Mutations in a nanobody designed against a HicA-family toxin

The starting design was a 125-residue nanobody modelled against the strands of an addiction module toxin of the HicA family, from the Terrabacteria group.

Target sequence: MRLAKAARVLAALERDGWIEVRRRGSHRILVKADVQRVFAYHDTVDLGRSKLVRVAKDFGYSLAELRRMV

Starting nanobody: DVQLVESGGGLVQPGGSLRLSCAASGRSVSTFAVGWFRQAPGKAREFVVAIDPSGSIADAVSLEGRFTISRDNAKNTVYLQINSLRPEDTAVYYCASLDLSLFSLKPPGPGRVYWGQGTLVTVSS

Predicted starting complex, target first:
Amino acid sequence: MRLAKAARVLAALERDGWIEVRRRGSHRILVKADVQRVFAYHDTVDLGRSKLVRVAKDFGYSLAELRRMV
Amino acid sequence: DVQLVESGGGLVQPGGSLRLSCAASGRSVSTFAVGWFRQAPGKAREFVVAIDPSGSIADAVSLEGRFTISRDNAKNTVYLQINSLRPEDTAVYYCASLDLSLFSLKPPGPGRVYWGQGTLVTVSS
Repeated sequence: MRLAKAARVLAALERDGWIEVRRRGSHRILVKADVQRVFAYHDTVDLGRSKLVRVAKDFGYSLAELRRMV
Repeated sequence: DVQLVESGGGLVQPGGSLRLSCAASGRSVSTFAVGWFRQAPGKAREFVVAIDPSGSIADAVSLEGRFTISRDNAKNTVYLQINSLRPEDTAVYYCASLDLSLFSLKPPGPGRVYWGQGTLVTVSS
């Protein structure tokens, strides 16, 4: 899989327990356990490998883990 | 470091109202955002409402505005007013410290969240 819709990535994060507490434009603040992170992509954006790597790093996953979740 | 303690939970009838308190220590509630979350038995924890240092408020879209948050800096306490209570509102309610500004144009960075122990709200007919 080369591209993933940002909306599908966000839904995967939410299924894994991330809770959206605020949205401002393309920025969403998500909380899980004792950590807070930012998801900064509009729903319609296609995320390639480099952006998926960044999301995985920001949210504490390996790329492989994140791809399995989407 | 901040510590948060919720209080005010109890048994209420449908259609009633209840005010929960989130008392903070270690930091002034004027310097960080406070959010209310809830967790019904067997369900995932969900966001309810938050207030930031500027007084800006963010509500969860799914909760239809029945939840009102306010802050009293002199008492270092944040309140959650819950109106028109329904049996579906039965949950443990938690307050949490959040590192965000709802008003700022700067994107917030990663942050640490501190949780209270929770207070139980039971809505029964």

Residues are numbered sequentially along each chain, without an antibody numbering scheme. The nanobody's framework residues F37, R45 and F47 covered target I19 and V21, while W115 hydrogen-bonded to the backbone of target A33. Its third binding loop, CDR3, supplied the rest of the interface, reaching from target R22 and R24 across to D34 and Q36.

All structures and binding effects here are computed and would need experimental confirmation. Each trial mutated the best design so far, called the parent sequence, and only improvements were carried forward.

Trial 1 introduced P108V and V113H, and predicted affinity came out far behind that of the parent sequence. P108 had rested on target I29 and V38. V113 had nestled among target V31, D34, V35 and Q36, with a backbone hydrogen bond to D34. The variant could not be placed reliably, perhaps because histidine fitted poorly there or because the loop needed proline's rigidity.

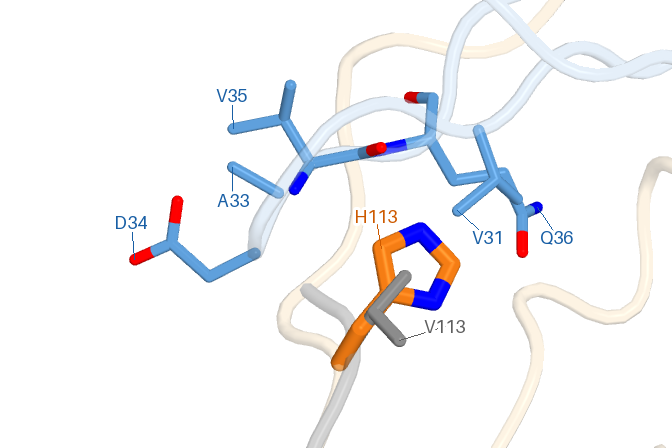
V113H overlaid on the parent pose near target V31, D34 and Q36, with the old side chain gray, the new one orange and target residues blue. Dashes in these pictures mark polar contacts in a single prediction; the discussion ignores those that don't recur across predictions.

In trial 2, the L98N and F103I variant was predicted to perform far worse than the parent sequence. L98 had only grazed target V21, V31 and Q36, and F103 had brushed target R24. Such light contacts did not explain why the variant lacked a dependable binding position.

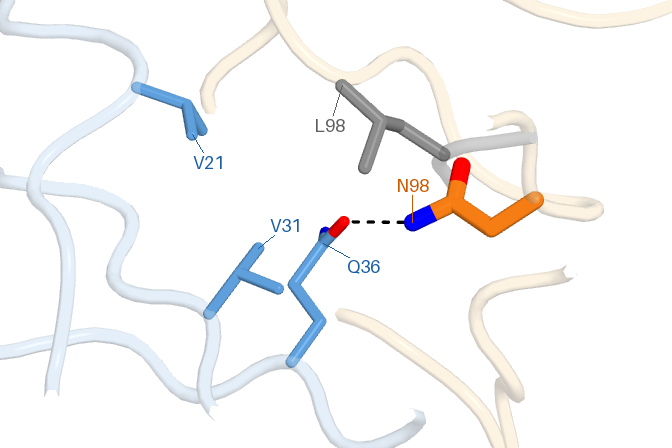
L98N beside target V21, V31 and Q36.

G111H and V113F, in trial 3, were expected to weaken binding greatly. The original residues had paired their backbones with target Q36 and D34, respectively. No reliable complex emerged, suggesting that one or both rings were too bulky for this close approach.

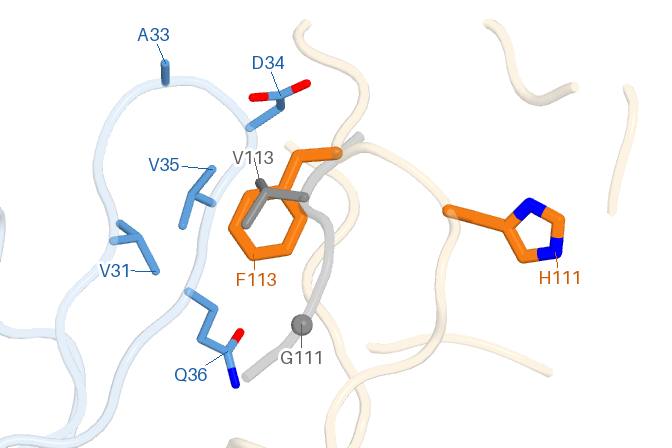
G111H and V113F near target V31, D34 and Q36.

The trial 4 variant, P110D with R112H, performed on par with the parent sequence in the predictions. D110 lay against target R37 as proline had. H112 traded the salt bridge with target D34 for close contact and a hydrogen bond to its backbone. New contacts from binder S101 to target Q36, and from binder L102 to target V21 and I29, may have offset the lost charge pair.

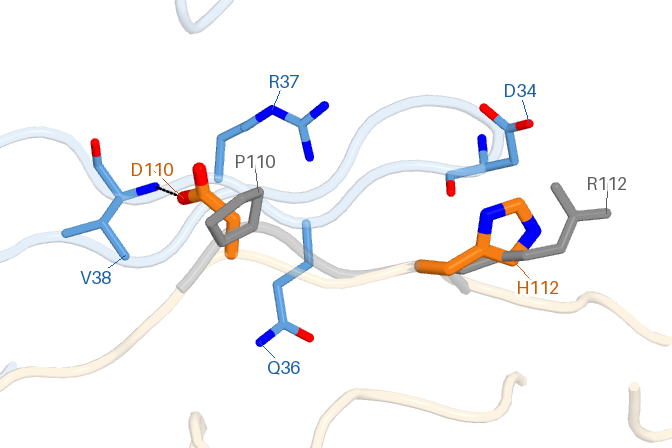
P110D and R112H near target D34, Q36 and R37.

With G111F and R112Y in trial 5, computed affinity fell far behind that of the parent sequence. The parent had a backbone bond to target Q36 and a salt bridge to target D34 here, but the variant's placement was uncertain. Since R112 had been replaceable in trial 4, crowding at position 111 seemed the likelier cause.

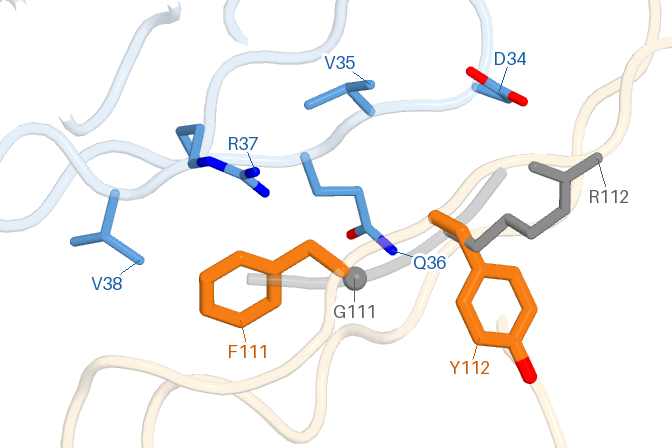
G111F and R112Y beside target D34 through V38.

Trial 6 combined L100S and L102R, and the variant was predicted to perform worse than the parent sequence. S100 lost leucine's faint contacts with target V21, I29 and Q36. R102 gave up its hold on target R22 and R24 and only skimmed I29, Q36 and V38, possibly repelled by those arginines. The nanobody shifted, bonding its D52 and S56 to target R22 but losing the contacts of its R45 and P108 with target I19 and I29.

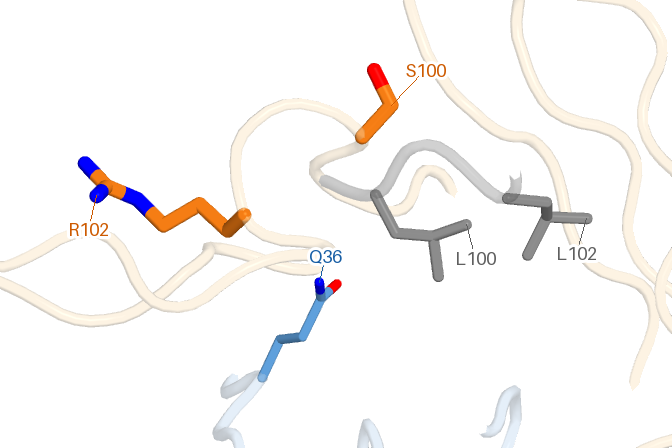
L100S and L102R near target Q36, with the parent overlaid on the new pose.

L102I and P110I, in trial 7, were expected to leave binding about as it was. I102 lay against target V21 and I29 instead of R22, and its backbone bond moved from target R24 to R22. I110 kept proline's contact with target R37. Binder S101 gained a hydrogen bond to target Q36 while binder P108 left target I29, so the changes apparently balanced.

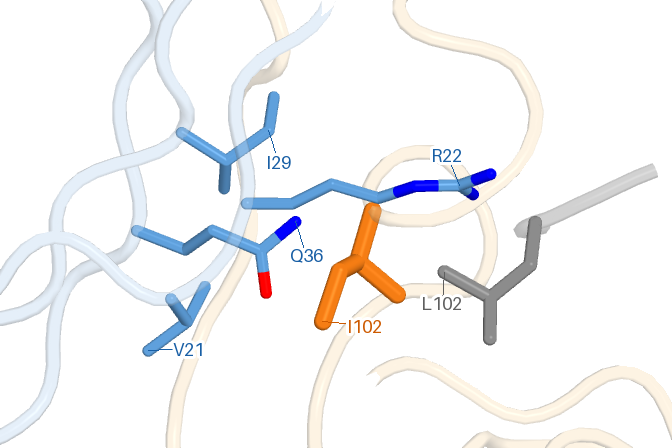
L102I near target V21, R22 and I29, with the parent overlaid on the new pose.

In trial 8, the modelled L98G and F103K variant performed far worse than the parent sequence. Both original residues had made only marginal contact, yet no trustworthy arrangement was found. Glycine may have removed support for the loop, or lysine may have been repelled by target R24.

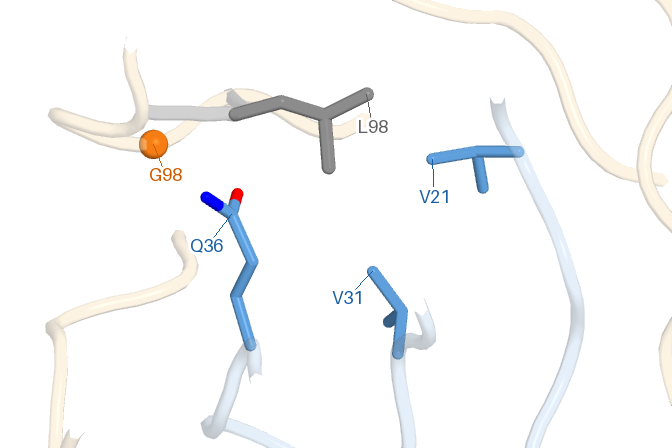
L98G overlaid on the parent pose near target V21, V31 and Q36.

Trial 9 introduced S101N and G111S, and predicted affinity came out ahead of the parent sequence. Where S101 had only brushed target R22, N101 formed a backbone hydrogen bond to it. S111 preserved the backbone pairing with target Q36, and binder W115 settled against target A33. Serine may have steadied the loop while adding little bulk, though neither mutation was tested alone. Both entered the parent sequence.

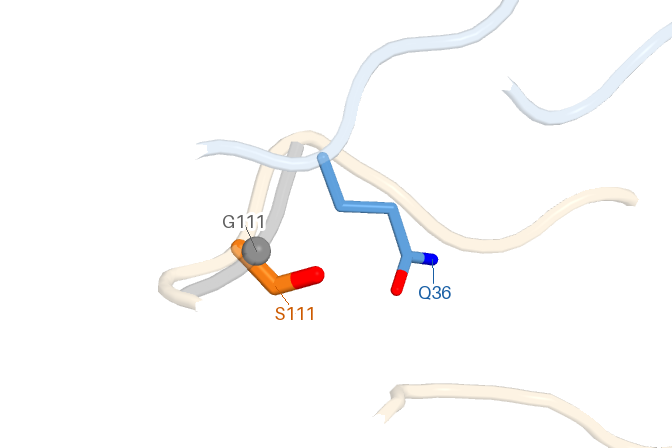
G111S beside target Q36.

The F103L and P110R variant of trial 10 was predicted to perform on par with this new parent sequence. L103 lost phenylalanine's slight contact with target R22 and R24. R110 stayed against target R37 despite their like charges, and binder S111 added contact with target Q36. Position 110 thus seemed indifferent to charge.

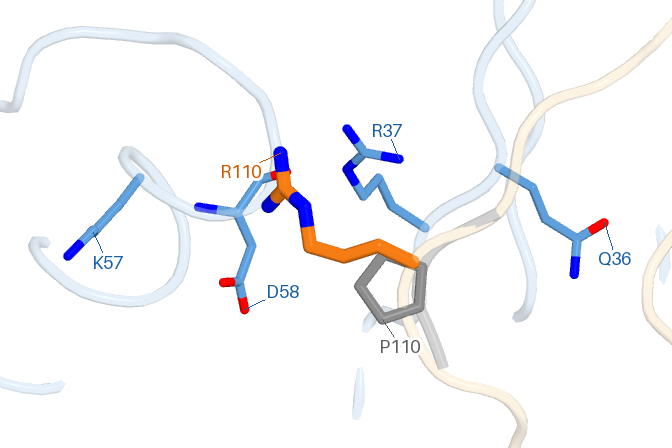
P110R near target Q36, R37, K57 and D58.

S111N and R112P, in trial 11, were expected to weaken binding sharply. The replaced residues had bonded to target Q36 and D34, whereas the variant had no well-defined position. Proline lacks an amide hydrogen and constrains the backbone, so it may have distorted this segment, although the larger asparagine could also have interfered.

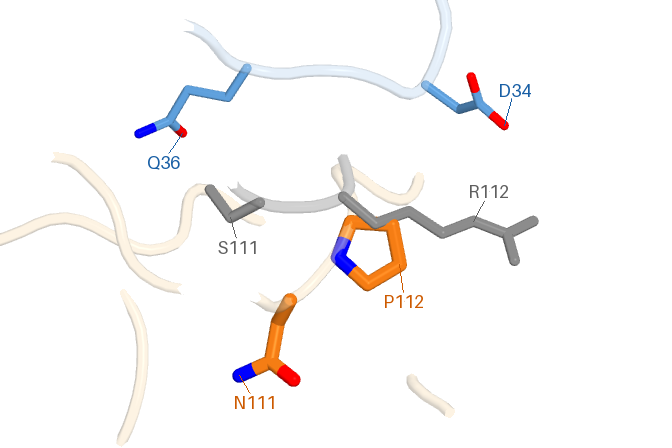
S111N and R112P overlaid on the parent pose near target D34 and Q36.

In trial 12, the N101Q and L102F variant performed far worse than the parent sequence in the predictions. Both positions lost their backbone hydrogen bonds to target R22. Q101 scarcely reached that residue, and F102 retained only the backbone bond to target R24. The larger side chains may have pushed the loop away from R22.

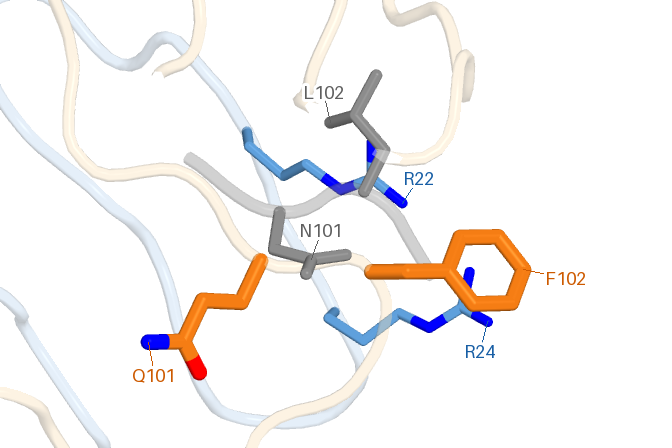
N101Q and L102F near target R22 and R24.

With L100W and P107H in trial 13, computed affinity came out even with the parent sequence. W100 kept leucine's contact with target R22 and added V21, while H107 lost proline's contacts with target H27 and V38. Binder L102 reached target I29, but binder R45 left target I19, and the backbone bonds from N101 and L102 to target R22 disappeared. Extra hydrophobic contact plausibly offset these losses.

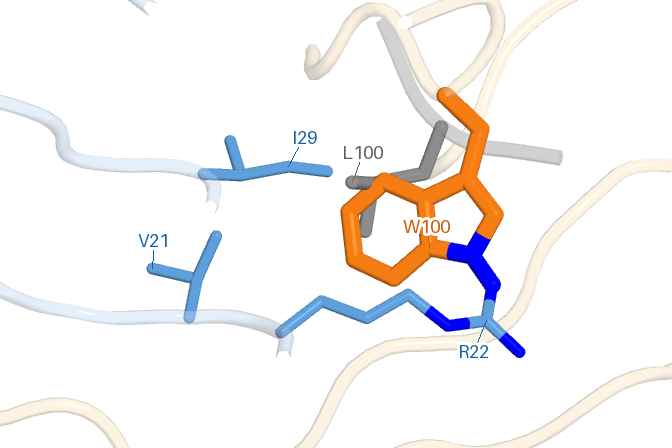
L100W beside target V21, R22 and I29.

Trial 14 paired L105Y with V113M, and the variant was predicted to perform far worse than the parent sequence. Y105 added target H27 to leucine's contact with R24, while M113 kept valine's contacts except target V35. Binder F37 gained target V31, but binder N101, L102 and P107 lost interactions with target R22, R24 and H27, respectively. Either larger residue could have displaced the loop.

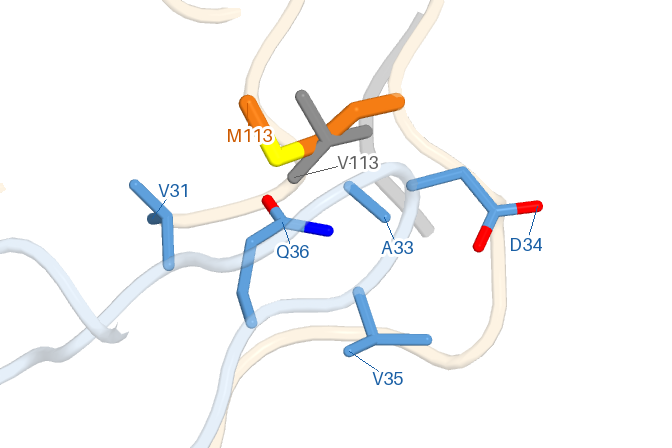
V113M among target V31, D34, V35 and Q36.

A58S and S104G, in trial 15, were expected to improve binding. A58, in the second binding loop (CDR2), had made no lasting contact, whereas S58 hydrogen-bonded to the backbone of target V21 and leaned on R22. That target arginine also gained a salt bridge with binder D52 and a hydrogen bond with S56, while losing its interactions with binder N101 and L102. G104 shed serine's faint contacts with target R22 and R24, and binder L98 closed onto target V21. The new hydroxyl, glycine's flexibility or both may have enabled this rearrangement. Both mutations entered the parent sequence.

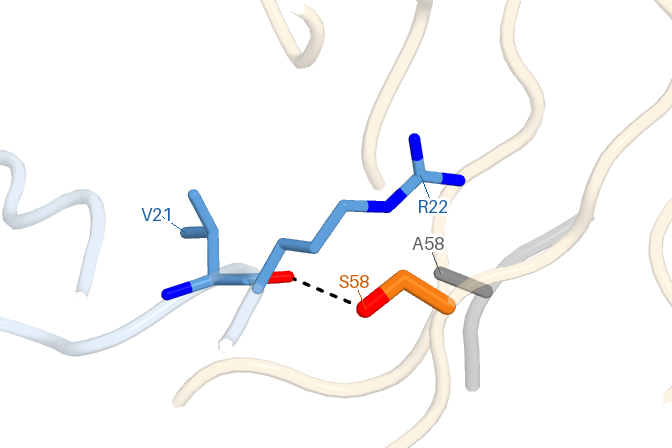
A58S beside target V21 and R22.

In trial 16, the modelled V34M and S111G variant performed far worse than the updated parent sequence. Binder position 34 had no persistent target contact before or after, and G111 retained the backbone bond to target Q36. Binder L98 lost target V21 and Q36 and binder L100 lost V21, although F37 gained target V31. Methionine may have disturbed the nanobody's interior, or glycine may have loosened CDR3.

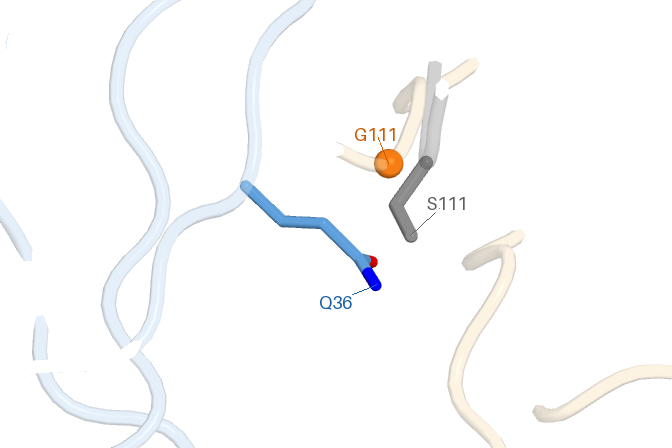
S111G beside target Q36.

Trial 17 introduced L98E and L100Y, and predicted affinity came out far behind the parent sequence. Both leucines had covered target V21, with L98 also meeting Q36 and L100 bonding to R22 through its backbone. The variant could not be positioned with confidence. Because an aromatic residue at position 100 had been tolerated earlier, a charge beside hydrophobic V21 was the more plausible problem.

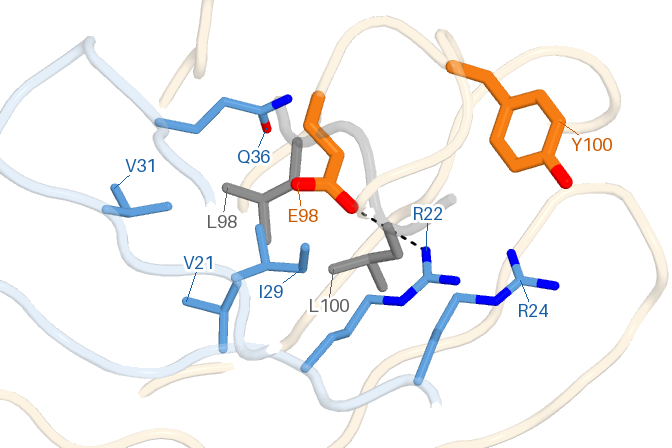
L98E and L100Y near target V21, R22, I29 and Q36.

The S58W and F103L variant of trial 18 was predicted to perform worse than the parent sequence. W58 kept serine's contacts with target V21 and R22. F103 by now lay across target R22, R23, R24, H27 and I29, and leucine failed to reach R23. Binder S56, L98 and L100 also lost interactions with target R22, Q36 and V21, respectively. F103L had been tolerated in trial 10, so the ring may have become more important, or tryptophan may have crowded CDR2.

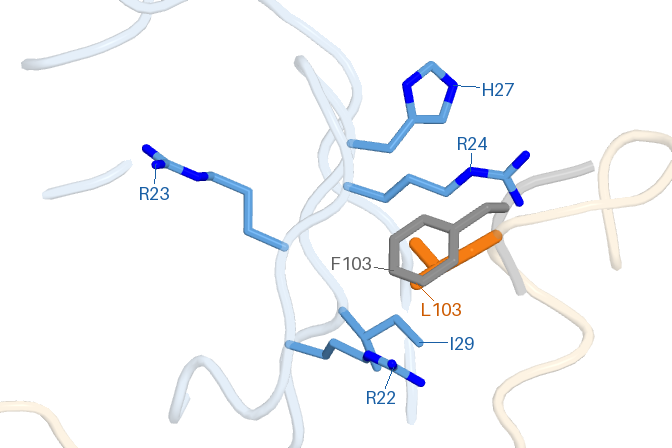
F103L among target R22, R23, R24, H27 and I29.

The best design overall came from trial 15. It carried A58S, S101N, S104G and G111S, had a confidently modelled interface, and was predicted to bind far better than the starting nanobody.

Final nanobody: DVQLVESGGGLVQPGGSLRLSCAASGRSVSTFAVGWFRQAPGKAREFVVAIDPSGSISDAVSLEGRFTISRDNAKNTVYLQINSLRPEDTAVYYCASLDLNLFGLKPPGPSRVYWGQGTLVTVSS

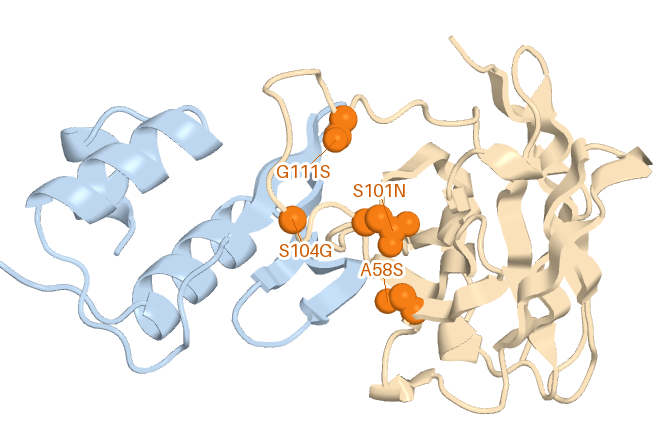
The final complex, with the target pale blue, the nanobody pale orange and side chains that differ from the start as orange spheres.

For this target, the predictions favored hydrophobic cover over V21 from binder F37, F47, L98 and L100, with L102 and F103 covering target I29 and its neighbors. They favored acidic and small polar residues around target R22, supplied by binder D52, S56 and S58. Along target D34 to Q36, they favored backbone pairing through compact residues, serine at binder position 111 and valine at 113. Binder position 110 accepted varied chemistry, and 112 accepted histidine. Because mutations came in pairs, individual blame remained an inference, but the predictions argued against enlarging binder residues 111 or 113, placing arginine or phenylalanine at 102, and replacing L98 with glycine or a polar or charged residue.